The target was nitric oxide synthase from Pseudomonadota.

Target sequence: MKINIVYATILGTSQMVAEDLEDALSEDHEVDVQDIMQVSPGDLGGDAFYVFISSTTGHGDMPDSTIDFVKSVNDTSPDLSALNFAIFGLGDQGYADTFNMGSEKLANLLTGAGATQIGTRGLFDASTGDMPEDIAIPWLEDILANMPALAEAV

Starting minibinder sequence: GITPEELIKRVKDLADSELSDAEKLVKYMRIAREYRKKGLLTDEQKETHKQTLIKYQEKARKDPETAYLKYP

Predicted complex (target, then binder):
């Protein structure tokens, strides 16, 4: 199937995860990777399944690379009801009060515009010392394996 | 290519660099990811990298210049 991975990063950790997912999935799927800074809400949808990857900064905020995307959703009120997406968050439980709030806010922005979230939001915790791809790859593979929702439109 | 001896040197050079604590964390992740993808880490080295990541993340959390970035 066609999979579009959209990352929101500060210094590149979400980009690294997006690239690792592309590498893991490209043998079986048509995969594209984009920085959210280059994505308009009007580009979302079609026959592609979307995967968003977002870190958390500040007081539970989305990365600054999301600013134009968020403003566009708020200003244009797009109908994203045709968008099916999964979302993976990068966070650090050492900042427990804001843990993974960035990806939560992004997920709420999308579902608030009518998009359908597939599966649960993936949560990486940097305090474990794990590599993010070790959490992200099995998380997405499980979602894809249990995805009758993409086939229900047939 | 990349050798185990080069890994030791790259990690030492990074630790001694003038990069911020958040930049050191991210660059260490890139180095560790590169060696792991090439199959160049023993089980002992994988555990060492895990402990090193924990240390860099703790340092970035405690550094007032980088703490606000959370997980960059």
């Amino acid at each position: 199937m066609k999979i579009n991975i959209v990352y929101a990063t500060i210094l590149g950790t979400s980009q690294m995860v997006a690239e690792d997912l592309e590498d893991a999935l490209s043998e079986d799927h048509e995969v594209d990777v984009q920085d959210i800074m280059q994505v308009s809400p009007g580009d979302l949808g079609g026959d592609a399944f979307y995967v968003f990857i977002s870190s958390t900064t500040g007081h539970g905020d989305m990365p600054d690379s999301t600013i134009d995307f968020v403003k566009s959703v708020n200003d244009t009120s797009p109908d994203l009801s045709a968008l099916n997406f999964a979302i993976f968050g990068l966070g650090d439980q050492g900042y427990a009060d804001t843990f993974n709030m960035g990806s939560e806010k992004l997920a709420n922005l999308l579902t608030g515009a009518g998009a359908t979230q597939i599966g649960t939001r993936g949560l990486f915790d940097a305090s474990t010392g794990d590599m993010p791809e070790d959490i992200a790859i099995p998380w997405l593979e499980d979602i894809l394996a249990n995805m009758p929702a993409l086939a229900e439109a047939v | 290519g990349i050798t185990p001896e080069e890994l030791i040197k790259r990690v030492k050079d990074l630790a001694d660099s003038e990069l911020s604590d958040a930049e050191k964390l991210v660059k260490y992740m890139r180095i560790a990811r590169e060696y792991r993808k090439k199959g160049l880490l023993t089980d002992e080295q994988k555990e060492t990298h895990k402990q090193t990541l924990i240390k860099y993340q703790e340092k970035a959390r405690k550094d007032p210049e980088t703490a606000y970035l959370k997980y960059p």

All structures and effects on binding described here were computed predictions, not measurements.

## Design 1

For the A22I variant, predicted binding improved, and the mutation was kept. In binder helix 2, alanine had only grazed target L11, whereas isoleucine packed against it, probably giving this loop leucine a better hydrophobic partner.

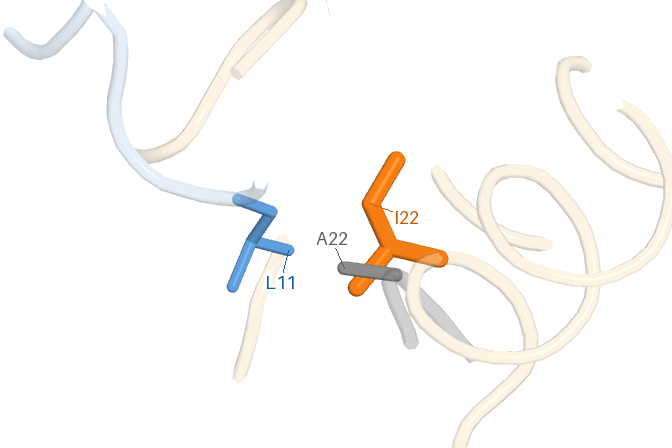
A22I beside target L11, with the old side chain gray, the new one orange and the target residue blue. Only one of the repeated predictions is pictured each time, with dashes for its possible hydrogen bonds; the text follows the consensus of the predictions, so the two can differ.

## Design 2

V26I, L53S and Y68N together produced far weaker predicted binding than the best design so far. Binder I26 reached target T13, but I22 lost its packing on target L11, and the small, polar S53 in helix 3 scarcely reached target G129. Loop position 68 retained its backbone hydrogen bonds, so lost packing seemed the likelier cause.

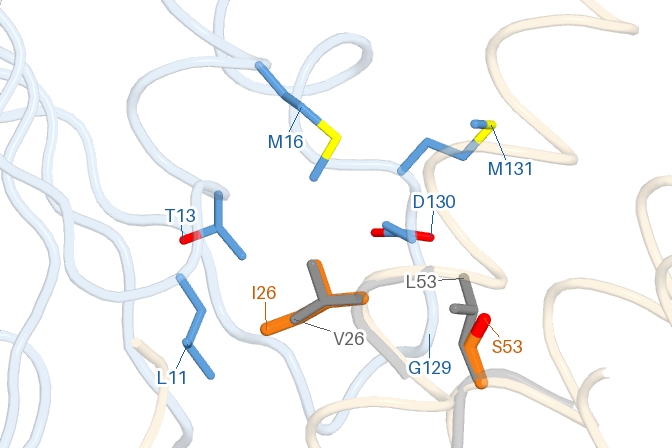
V26I and L53S with target L11, T13 and G129.

## Design 3

Q57R, in helix 3, was a loss for predicted binding. Arginine still lay against target D92 and A126, but gave up glutamine's hydrogen bond to D92 without forming a salt bridge. Its length may have prevented it from exploiting the opposite charge.

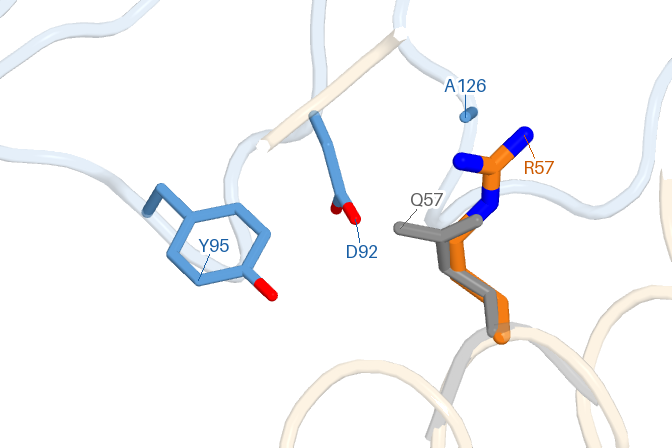
Q57R near target D92, Y95 and A126.

## Design 4

Against the best design so far, A67R with L69I and K70Q was predicted to bind more strongly, and all three C-terminal loop mutations were kept. Lysine had rested on target T57 and Y95 and bonded to the G58 backbone. Glutamine, whose amide both donates and accepts hydrogen bonds, engaged the backbones of target T57, D92, T98 and N100. Binder I69 added packing on target I10 and L11, while R67 retained a backbone bond to target Y95. The glutamine network was a plausible cause, but was not isolated here.

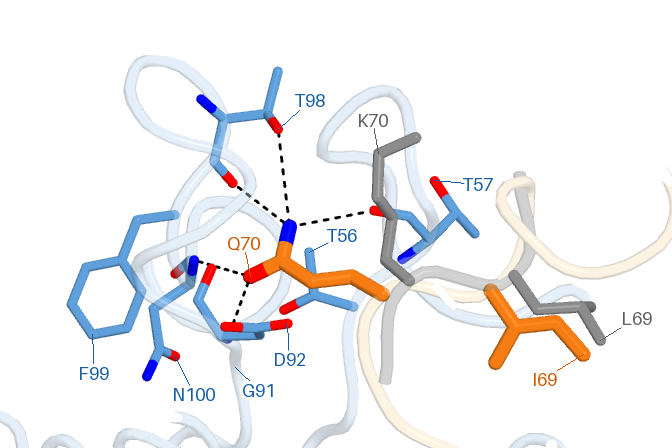
K70Q and L69I with target T56, T57, D92, T98 and N100.

## Design 5

Y71I and P72F were evaluated together, and this binder was predicted to bind far more weakly. At the binder's C-terminus, isoleucine retained tyrosine's contacts with target L90, G91 and F124, but not T13 or A126. Phenylalanine lost proline's packing on target T13, suggesting that hydrophobicity could not substitute for shape.

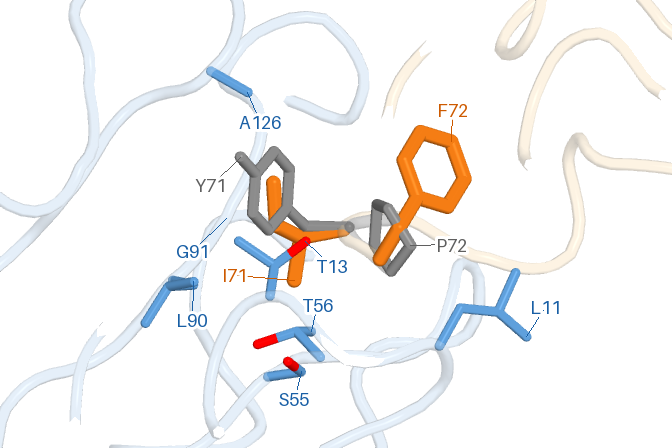
Y71I and P72F among target L11, T13, L90 and A126.

## Design 6

With Y71A and P72R, modelled binding deteriorated sharply. Alanine could not reach target T13, F124 or A126 as tyrosine had. Arginine made backbone hydrogen bonds but lost proline's packing on target T13, so the site was probably less well filled.

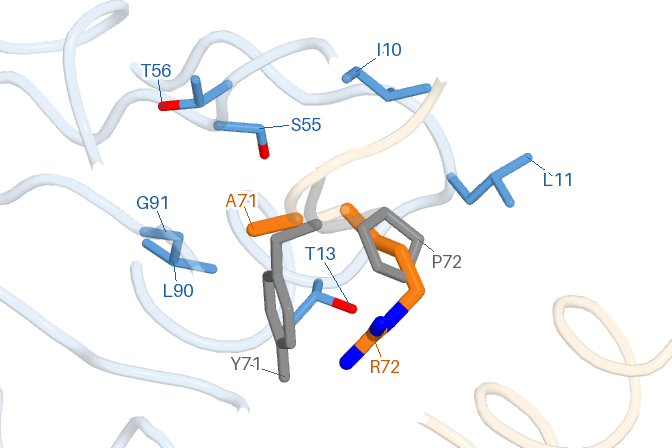
P72R and Y71A among target L11, T13, L90 and G91.

## Design 7

For the R30N and R61Y variant, the predicted interface was far weaker. Binder position 30 still touched target M16. In helix 3, tyrosine stayed against target Y95 but lost arginine's G94 contact and salt bridge to D92, suggesting that positive charge mattered there.

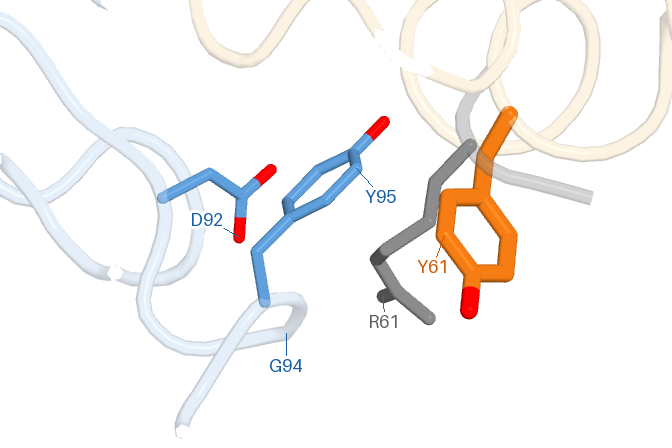
R61Y beside target D92, G94 and Y95.

## Design 8

I22V with V26K, both in helix 2, produced much weaker computed binding. The shorter V22 only brushed target L11, while K26 gained packing and a hydrogen bond to its backbone. Reduced packing at position 22 and a charge beside a hydrophobic residue may both have been costly.

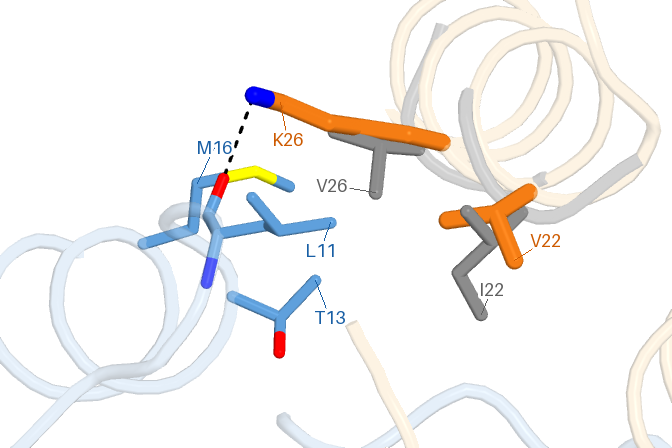
V26K and I22V near target L11, T13 and M16.

## Design 9

Y71L amounted to a loss for predicted binding. Leucine contacted the same target side chains as tyrosine, but neighboring binder P72 lost its backbone bond to target G12 and its packing on T13. The aromatic ring may have seated the terminus better.

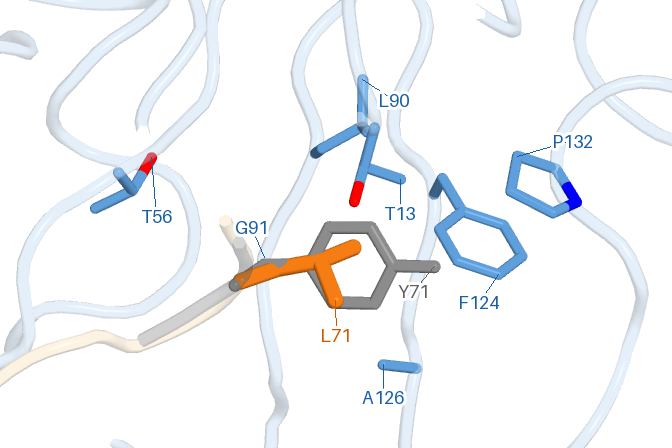
Y71L among target T13, L90, F124 and A126.

## Design 10

Compared with the best design so far, I22V with K50S and I69N was predicted to be far weaker. Binder V22 still packed on target L11. In helix 3, S50 traded the salt bridge to target D130 for a hydrogen bond to the G129 backbone, and polar N69 in the binder loop lost target L11. Either loss could have contributed.

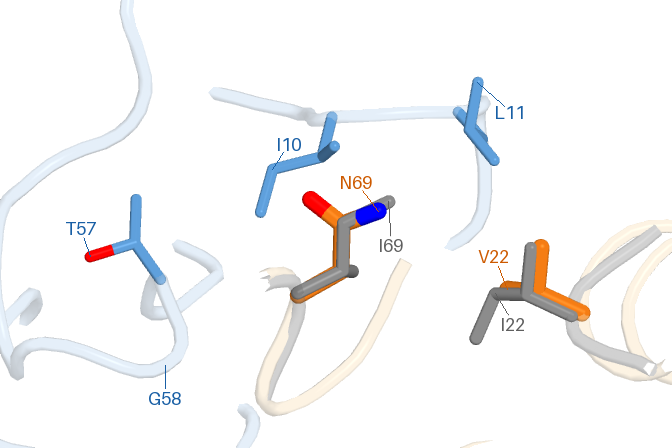
I69N and I22V with target I10 and L11.

## Design 11

K50T and I69L were evaluated next, and the binder was expected to bind far more weakly. Neutral threonine lost the salt bridge to target D130, and leucine touched target I10 but no longer L11. These losses echoed design 10 and again could not be separated.

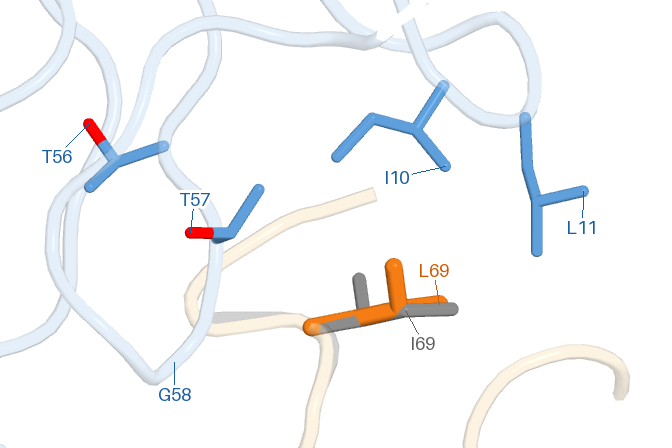
I69L near target I10, L11 and T57.

## Design 12

With R36N, I54E and Q70A, predicted binding fell steeply. Binder N36 replaced a salt bridge to target D134 with neutral hydrogen bonds, binder E54 lost packing on target T128, and alanine abolished the glutamine's hydrogen-bond network. Each change was a plausible contributor.

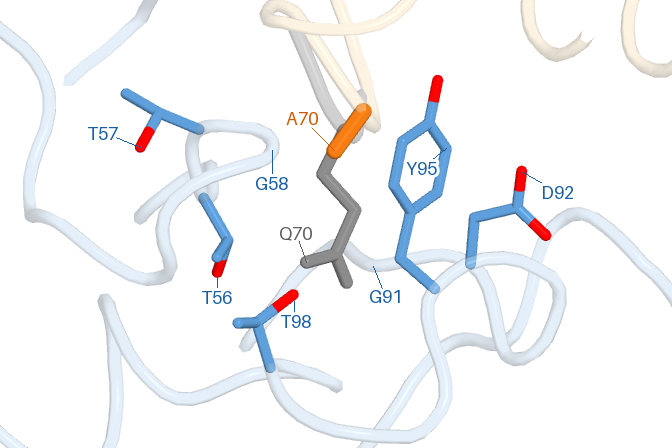
Q70A among target T57, D92, Y95 and T98.

## Design 13

The V26W, Y68S and Y71N variant was predicted to bind worse. Binder S68 kept its backbone bond to target G58, while the small, polar N71 lost target T13, F124 and A126. Tryptophan spread across target L11, G12, T13 and M16, where valine had made little contact, possibly offsetting part of that loss.

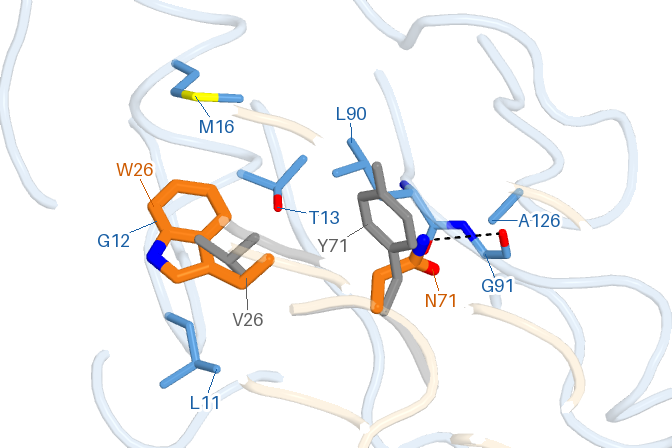
Y71N and V26W with target L11, T13, M16 and L90.

## Design 14

K37R with P72Y gave far weaker modelled binding. Arginine preserved lysine's salt bridges to target D20 and D23. Tyrosine lay against target L90 and A126 and lost proline's backbone bonds to I10, L11 and G12, which seemed the likelier cause.

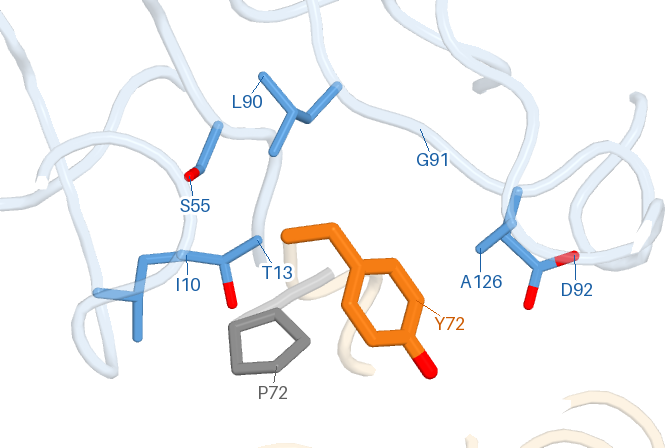
P72Y among target I10, S55, L90 and A126.

## Design 15

R30Q with R67K made little difference to predicted binding and was not kept. Glutamine still packed on target M16, and lysine retained the backbone bond to target Y95. Neither contact appeared to require arginine.

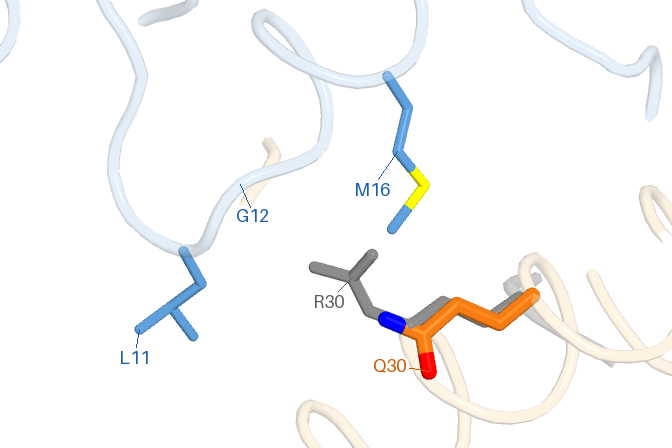
R30Q near target L11, G12 and M16.

## Design 16

Against the best design so far, P72S was far weaker in predicted binding. Serine hydrogen-bonded to target T13 instead of packing on it, and exchanged the backbone bond to target G12 for bonds to T9 and S55. Added polar contacts apparently could not replace proline's rigid ring, consistent with the other substitutions here.

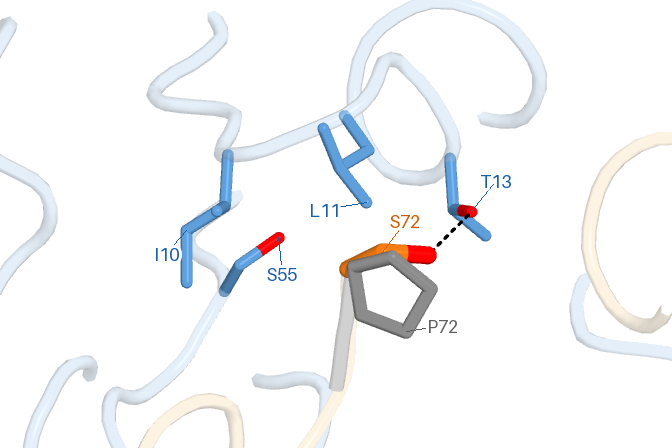
P72S beside target I10, L11, T13 and S55.

## Design 17

With S20P and R36K, predicted binding improved, and both were kept. In helix 2, arginine had touched target M131 and paired with D134, whereas lysine formed salt bridges with both E133 and D134. Binder position 20 had no persistent target contact before or after, although proline may have stiffened its loop. Neither mutation was tested alone.

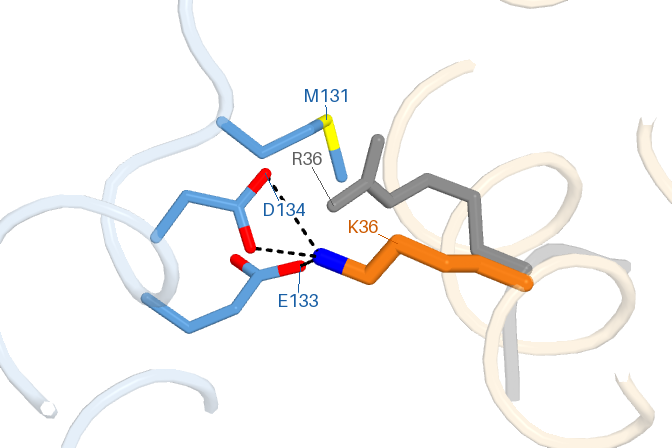
R36K beside target M131, E133 and D134.

## Design 18

For the Q70G variant, the computed interface was weaker. Glycine only skimmed the target, losing glutamine's packing and its hydrogen bonds to target T56, T57, D92, T98 and N100. This single mutation supported a contribution from the glutamine in design 4.

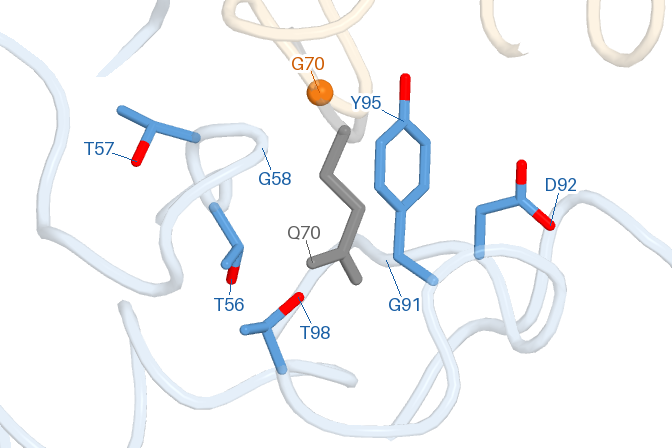
Q70G among target T56, T57, D92 and T98.

## Design 19

I22A, Q57H and R67P produced much weaker predicted binding. Alanine lost target L11, histidine lost the hydrogen bond to target D92, and proline, which restricts the backbone and lacks an amide hydrogen, lost the bond to target Y95. The effects may have accumulated.

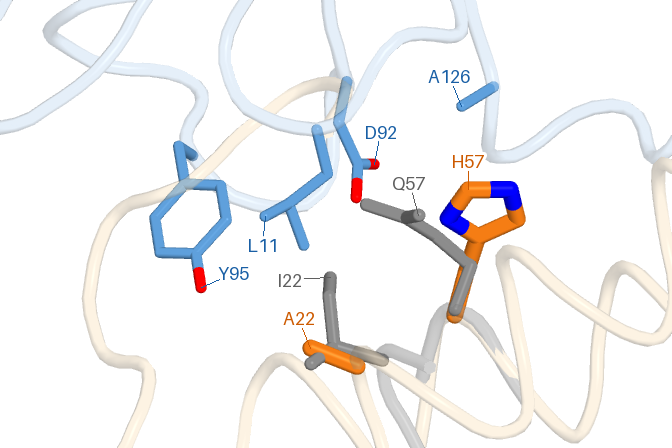
Q57H and I22A with target L11, D92, Y95 and A126.

## Overall result and target preferences

Design 17 was the best overall and was predicted to bind far better than the starting design, with a confidently modelled interface. It carried S20P, A22I, R36K, A67R, L69I and K70Q.

Final sequence: GITPEELIKRVKDLADSELPDIEKLVKYMRIAREYKKKGLLTDEQKETHKQTLIKYQEKARKDPETRYIQYP

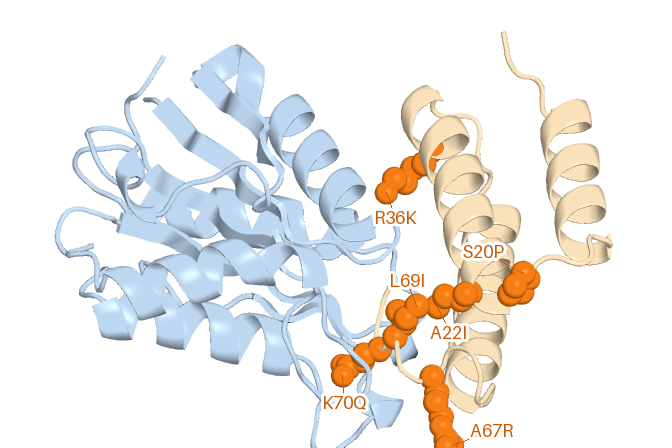
The final complex, with the target pale blue, the binder pale orange and side chains that differ from the start as orange spheres.

The clearest preferences lay in the binder's C-terminal loop. The predictions favored glutamine at 70 to hydrogen-bond with the target's loop backbones, tyrosine at 71 against target L90, F124 and A126, and proline at 72 against target L11 and T13. Single mutations also supported hydrophobic isoleucine at binder position 22, on target L11, and glutamine at 57, bonded to target D92.

Combined mutations suggested, less firmly, isoleucine at binder position 69 and positive side chains at 36, 50 and 61, facing target E133/D134, D130 and D92 respectively. Binder R33 and K37 likewise paired with the target's acidic E19, D20 and D23, while binder positions 30 and 67 tolerated glutamine and lysine. The predictions argued against replacing binder P72, shrinking Q70 or Y71, trimming hydrophobic contacts, or exchanging salt bridges for neutral contacts.